Researcher: The target is the large ribosomal subunit protein bL12 from Synechococcus sp., and the site is a patch of helices with an adjoining loop.

Target sequence: MPSERVAKILEELKALSLLEASELVKAIEETFGVSAAAPAGGMVMAAPVAAAAAAPAAAPEPVEEQTAFDVILEAVPADKKIAILKVVRELTGLGLKDAKDLVEAAPKPVKEGVAKEEANDIKKKLEEAGATVKIK

Starting minibinder, 68 residues: SDLMMAMMNVVNNIRDAAEMGFSRRDARKIARDVVEHAKGKYPGLSDKQIERVRRRGQREINRIYDNQ

How do they meet?

Modeller: All structures and binding outcomes here are computed, not measured. Residues numbered 77 and above are the target's; lower numbers are the binder's. The site offers a loop of P77, A78 and D79, hydrophobic I82, L85 and L96, and positively charged K81, K86, R89 and K100. The binder meets it with two helices and the loop between them. Each design modifies the template, meaning the best design so far.

Researcher: Before I order H37→F with K41→N, does the pair hurt binding?

Modeller: Yes, predicted binding suffers badly. On the binder's second helix, H37 lies against P77, A78 and D79 and hydrogen-bonds to D79, while K41 forms a salt bridge with D79. The variant has no reliable placement. Phenylalanine cannot make that hydrogen bond and asparagine has no charge, so either could be responsible.

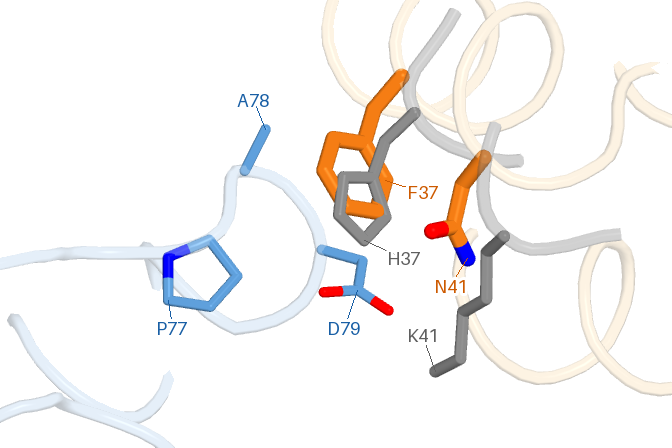
H37→F and K41→N beside target P77, A78 and D79, with old side chains gray, new ones orange and target residues blue. Throughout, dashed lines are the polar contacts of just the one model drawn; the discussion ignores those that don't recur across predictions.

Researcher: Is the variant with N13→V and K41→Y a weaker or stronger partner?

Modeller: Much weaker, the prediction suggests. N13, on the first helix, hydrogen-bonds to the backbone of D79, which valine's side chain cannot do, and tyrosine lacks the charge for K41's salt bridge. No convincing complex emerges, perhaps because two polar links to D79 go at once.

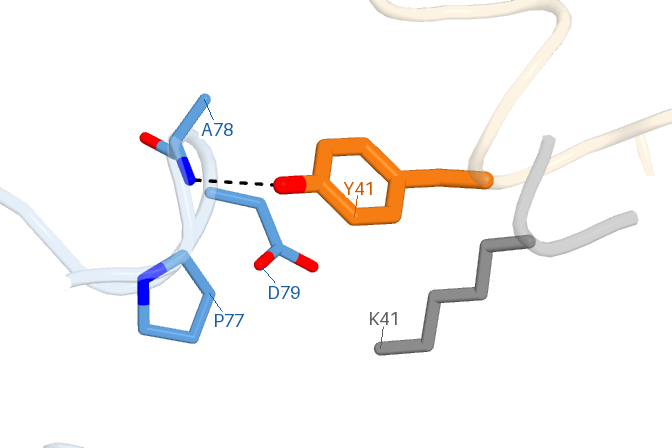
K41→Y beside target P77, A78 and D79.

Researcher: Do N9→S and I30→V damage the interface?

Modeller: No, they are predicted to benefit binding, and both enter the template. Position 9 only grazes D79 before and after, and the smaller valine keeps the second helix's contact with I82. Binder A17 now meets I82 too, though K29 approaches the like-charged K81. The helices may settle more snugly around I82, but neither substitution can be credited alone.

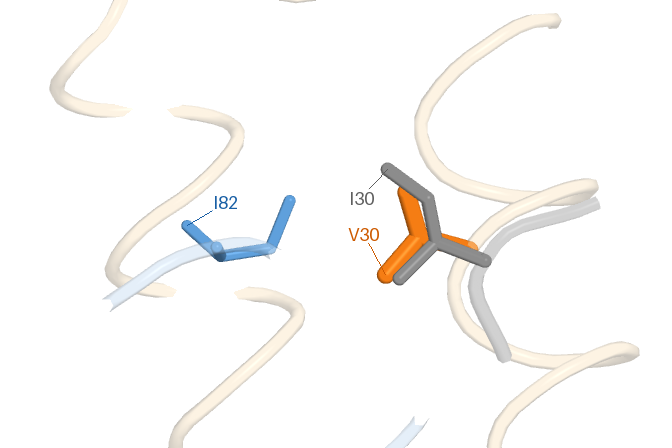
I30→V beside target I82.

Researcher: With S9→D and D33→M, does the design bind more tightly or more loosely than the template?

Modeller: Far more loosely, as modelled. On the second helix, D33 hardly reaches A78, whereas methionine rests on A78 and K81. However, D9 puts negative charge near D79, and the contacts of A17 with I82 and H37 with P77 disappear. Charge repulsion may contribute, as may the methionine.

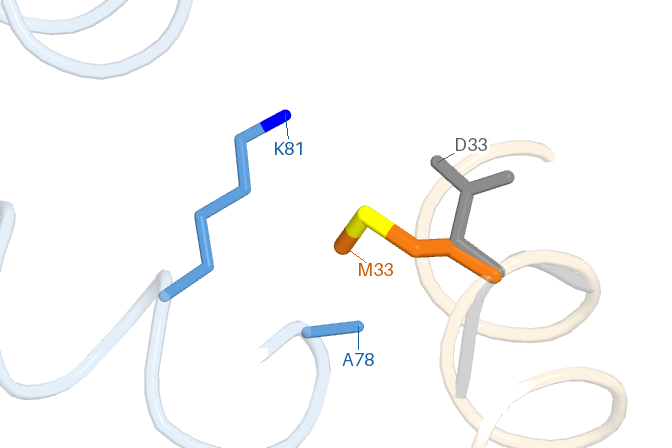
D33→M beside target A78 and K81.

Researcher: Does D16→N with G21→K hurt binding?

Modeller: Yes, computed binding drops sharply. On the first helix, D16 touches I82 and forms a salt bridge with K86; neutral asparagine keeps only the I82 contact, and A17 loses its own. In the binder's loop, G21 brushes L96, while lysine finds no lasting partner. Losing either the charge pair or glycine's backbone flexibility could explain it.

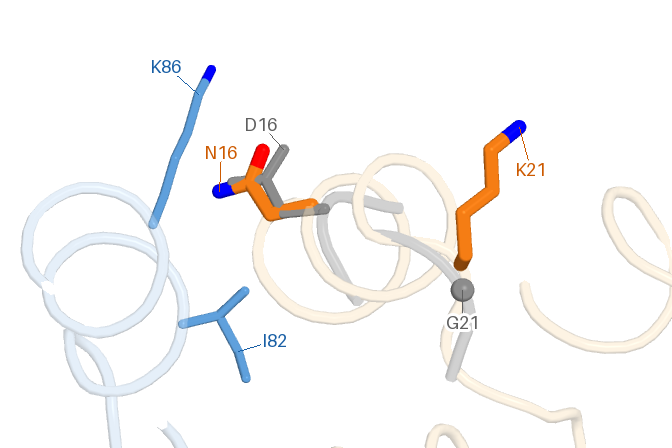
D16→N and G21→K with target I82 and K86.

Researcher: Is the M20→Q variant a weaker or stronger partner?

Modeller: Stronger, by prediction, so Q20 joins the template. Methionine at this first-helix position lies against L85, K86 and R89. Glutamine still meets L85 and K86 and adds hydrogen bonds to R89, one involving backbone. Those bonds plausibly suit this partly polar edge of the site, outweighing H37's lost contact with P77.

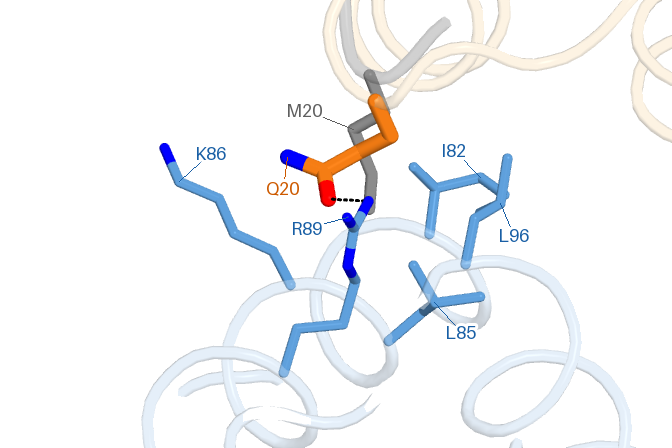
M20→Q among target I82, L85, K86, R89 and L96.

Researcher: Can you tell me whether F22→R damages the interface?

Modeller: Yes, binding is expected to suffer greatly. From the binder's loop, F22 nestles against I82, L85, L96 and K100. With arginine, the binder cannot be placed with confidence. A positive side chain probably suits neither the hydrophobic patch nor the neighboring lysine.

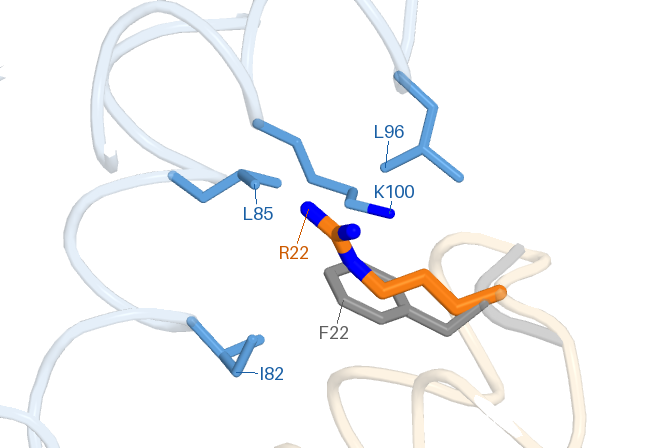
F22→R laid onto the earlier design's pose, with target I82, L85, L96 and K100.

Researcher: Do N13→R and H37→K make binding tighter or looser?

Modeller: Much looser, in the prediction. Both original residues hydrogen-bond to D79, and H37 also rests on A78. Positive charges near an aspartate sound attractive, yet no dependable binding arrangement results. The target's loop may need precisely placed hydrogen bonds that these long side chains cannot reproduce.

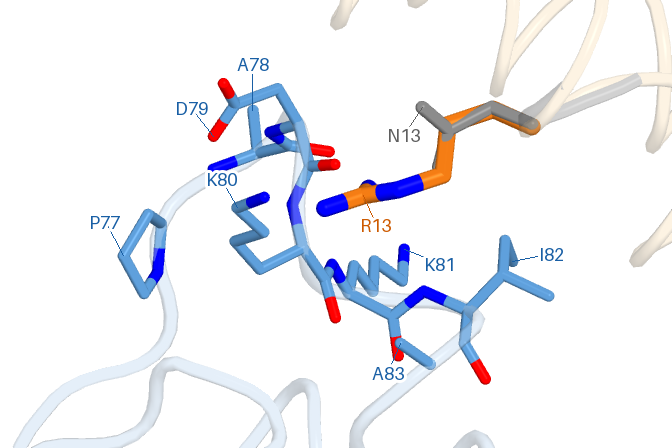
N13→R laid onto the earlier design's pose, with target residues P77 through A83.

Researcher: Before K39→A goes on the order sheet, does it hurt binding?

Modeller: No, it is predicted to be essentially neutral, and the template keeps K39. Neither lysine nor alanine at this second-helix position makes sustained contact with the target, which probably explains the tolerance.

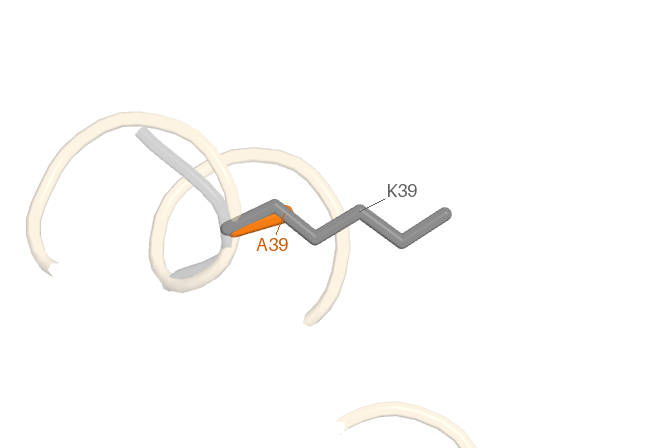
K39→A, with no target residue close enough to draw.

Researcher: Does V34→A make a weaker or stronger partner?

Modeller: A far weaker one, as computed. V34, on the second helix, sits against D79, and alanine loses that contact. Even a charged target residue offers surface to pack against, and alanine seems too short to reach it.

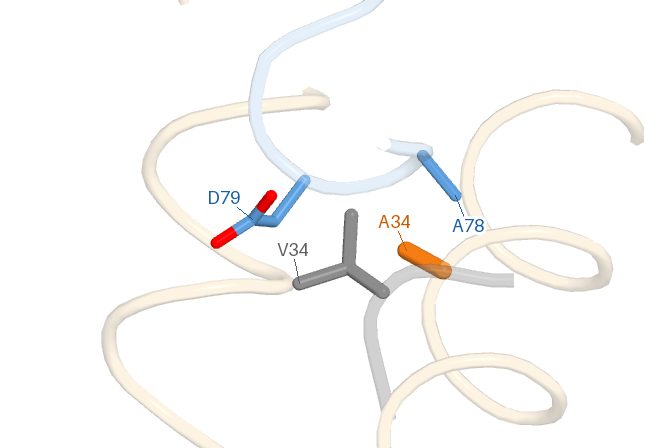
V34→A beside target A78 and D79.

Researcher: Does Q20→K damage the interface?

Modeller: Yes, modelled binding suffers severely. Glutamine touches L85 and K86 and hydrogen-bonds to R89, while the lysine variant has no trustworthy bound structure. Lysine's side chain cannot accept hydrogen bonds and would bring positive charge beside K86 and R89, so repulsion is a likely cause.

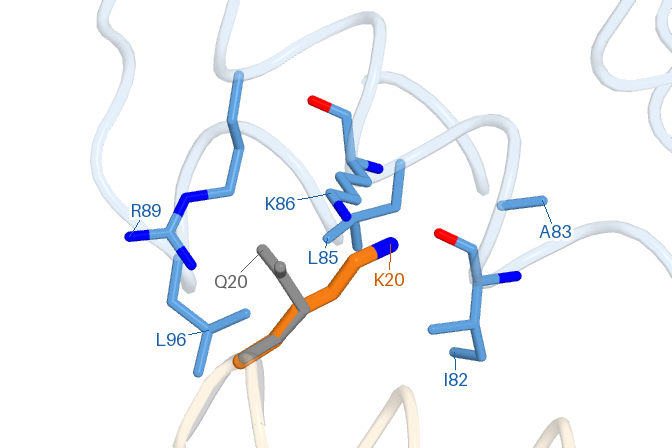
Q20→K laid onto the earlier design's pose, near target L85, K86, R89 and L96.

Researcher: With D33→M alone, is binding tighter or looser than the template's?

Modeller: Far looser, by prediction. D33 only skims A78, so its contacts don't explain why the variant cannot be reliably positioned. The result does suggest that S9→D need not have been the sole problem in the earlier pair.

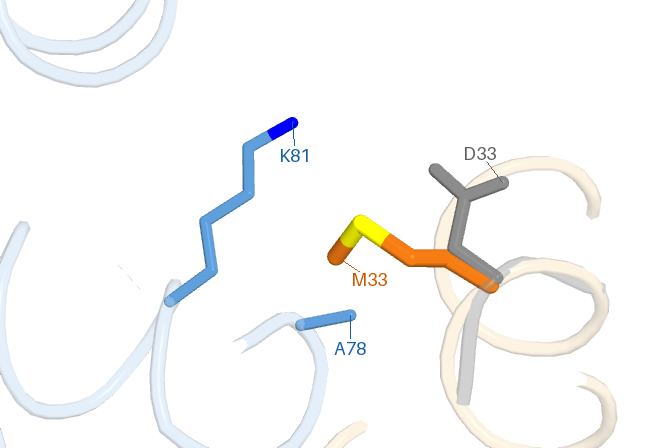
D33→M laid onto the earlier design's pose, with target A78 and K81.

Researcher: Would V34→F with H37→W hurt binding?

Modeller: Yes, predicted binding falls steeply. F34 still touches D79, and W37 still covers A78 and D79, but H37's hydrogen bond and K41's salt bridge to D79 both vanish. A new salt bridge between D33 and K81 does not compensate. The larger rings may keep the packing while disrupting the polar bonds around D79.

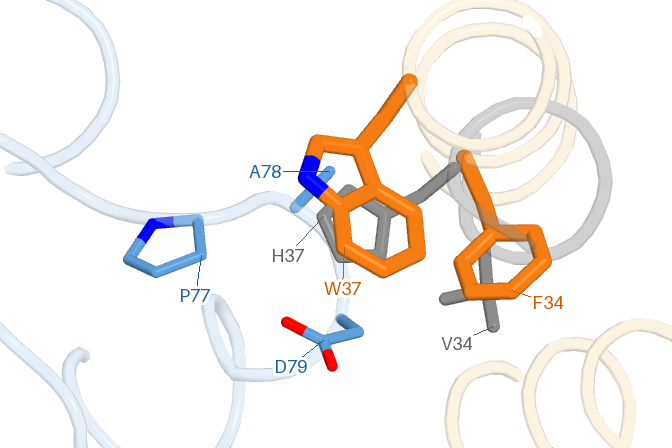
V34→F and H37→W beside target P77, A78 and D79.

Researcher: Is the N13→Y variant a weaker or stronger partner?

Modeller: Much weaker, as modelled. Tyrosine replaces the small amide that hydrogen-bonds to D79's backbone, and the binder's placement becomes uncertain. This isolates position 13 and agrees with the designs carrying valine or arginine there: a compact polar side chain seems to fit best.

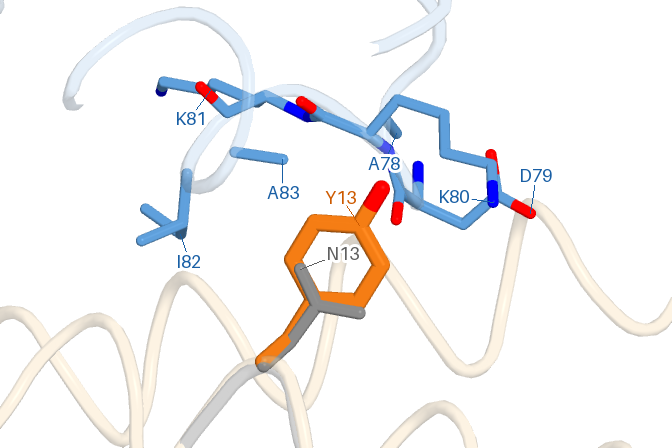
N13→Y laid onto the earlier design's pose, with target residues A78 through A83.

Researcher: Do V30→W and K41→Y damage the interface?

Modeller: Yes, a large loss of binding is predicted. In the template, V30 rests on I82 and K41 pairs with D79; the variant yields no credible complex. Tryptophan may crowd I82, and tyrosine removes the charge, but their effects cannot be separated.

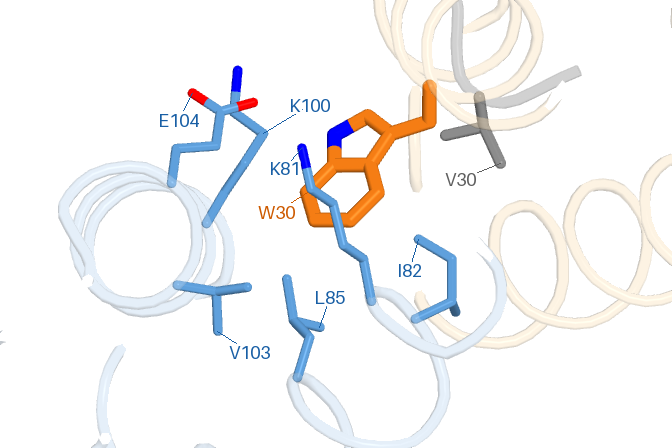
V30→W among target K81, I82, L85, K100, V103 and E104.

Researcher: With D16→E and D26→L, does the design bind more tightly or more loosely?

Modeller: Far more loosely, as computed. D16 in this template contacts just I82; glutamate keeps that and adds a salt bridge to K86. On the second helix, however, D26 pairs with K100, while leucine makes no stable contact. V34 also leaves D79. These losses may outweigh the new bridge, though neither substitution is isolated.

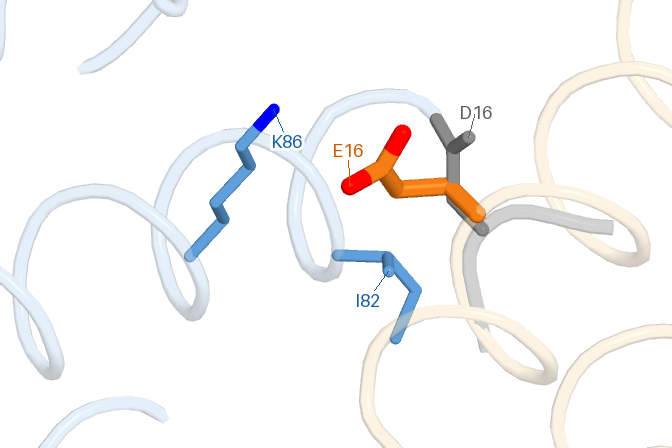
D16→E beside target I82 and K86.

Researcher: Before I order A17→P, does it hurt binding?

Modeller: Yes, expected binding suffers heavily. A17 lies against I82 from within the first helix, and the proline variant has no well-defined placement. Proline lacks the backbone amide hydrogen that a helix relies on, so it probably distorts the stretch carrying N13, D16 and Q20.

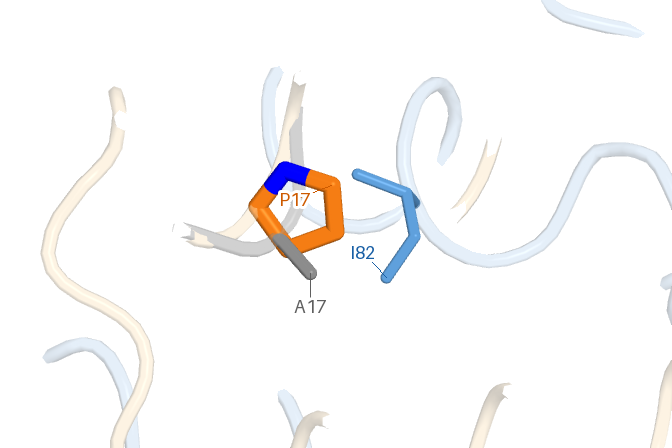
A17→P beside target I82.

Researcher: Is the design with V30→A and K41→R a weaker or stronger partner?

Modeller: Weaker, the prediction indicates. Arginine preserves the salt bridge to D79, whereas alanine scarcely reaches I82, where valine made good contact. Reduced hydrophobic packing is a plausible cause, although arginine may also contribute.

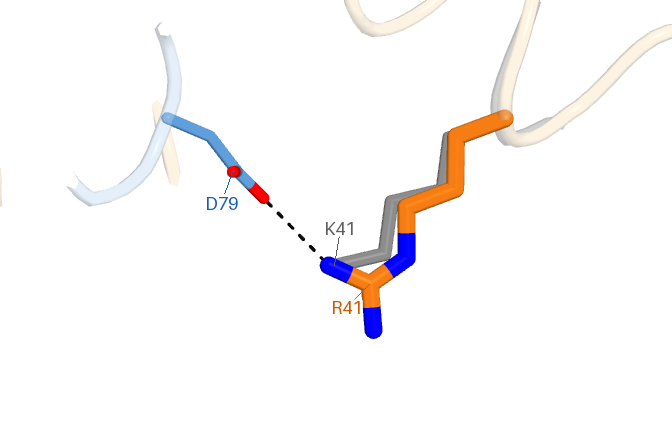
K41→R beside target D79.

Researcher: Which design is best overall?

Modeller: The one carrying N9→S, I30→V and M20→Q. It is predicted to bind far better than the starting design, with a confidently modelled interface.

Its sequence is: SDLMMAMMSVVNNIRDAAEQGFSRRDARKVARDVVEHAKGKYPGLSDKQIERVRRRGQREINRIYDNQ

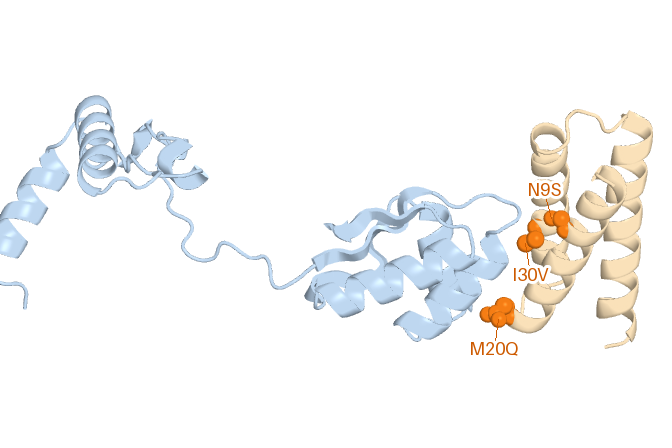
The whole final complex, with the target pale blue, the binder pale orange and side chains that differ from the start as orange spheres.

Researcher: What does this target want from a binder?

Modeller: The predictions favor a closely fitted hydrophobic center with specific polar bonds around it. Binder F22 covers target I82, L85 and L96, while small A17 and medium-sized V30 flank I82. Around target D79, they favor compact N13 bonding to the backbone, H37 supplying a hydrogen bond, V34 providing packing and a positive residue at 41. Along the target's positive edge, they favor neutral, hydrogen-bonding Q20 facing R89 and acidic D26 facing K100. The evidence for positions 26, 30, 37 and 41 comes only from paired substitutions, so it is less certain.

They argue against positive charge at 20 or 22, proline at 17, alanine at 34, methionine at 33, and bulky aromatic rings in place of D79's polar partners.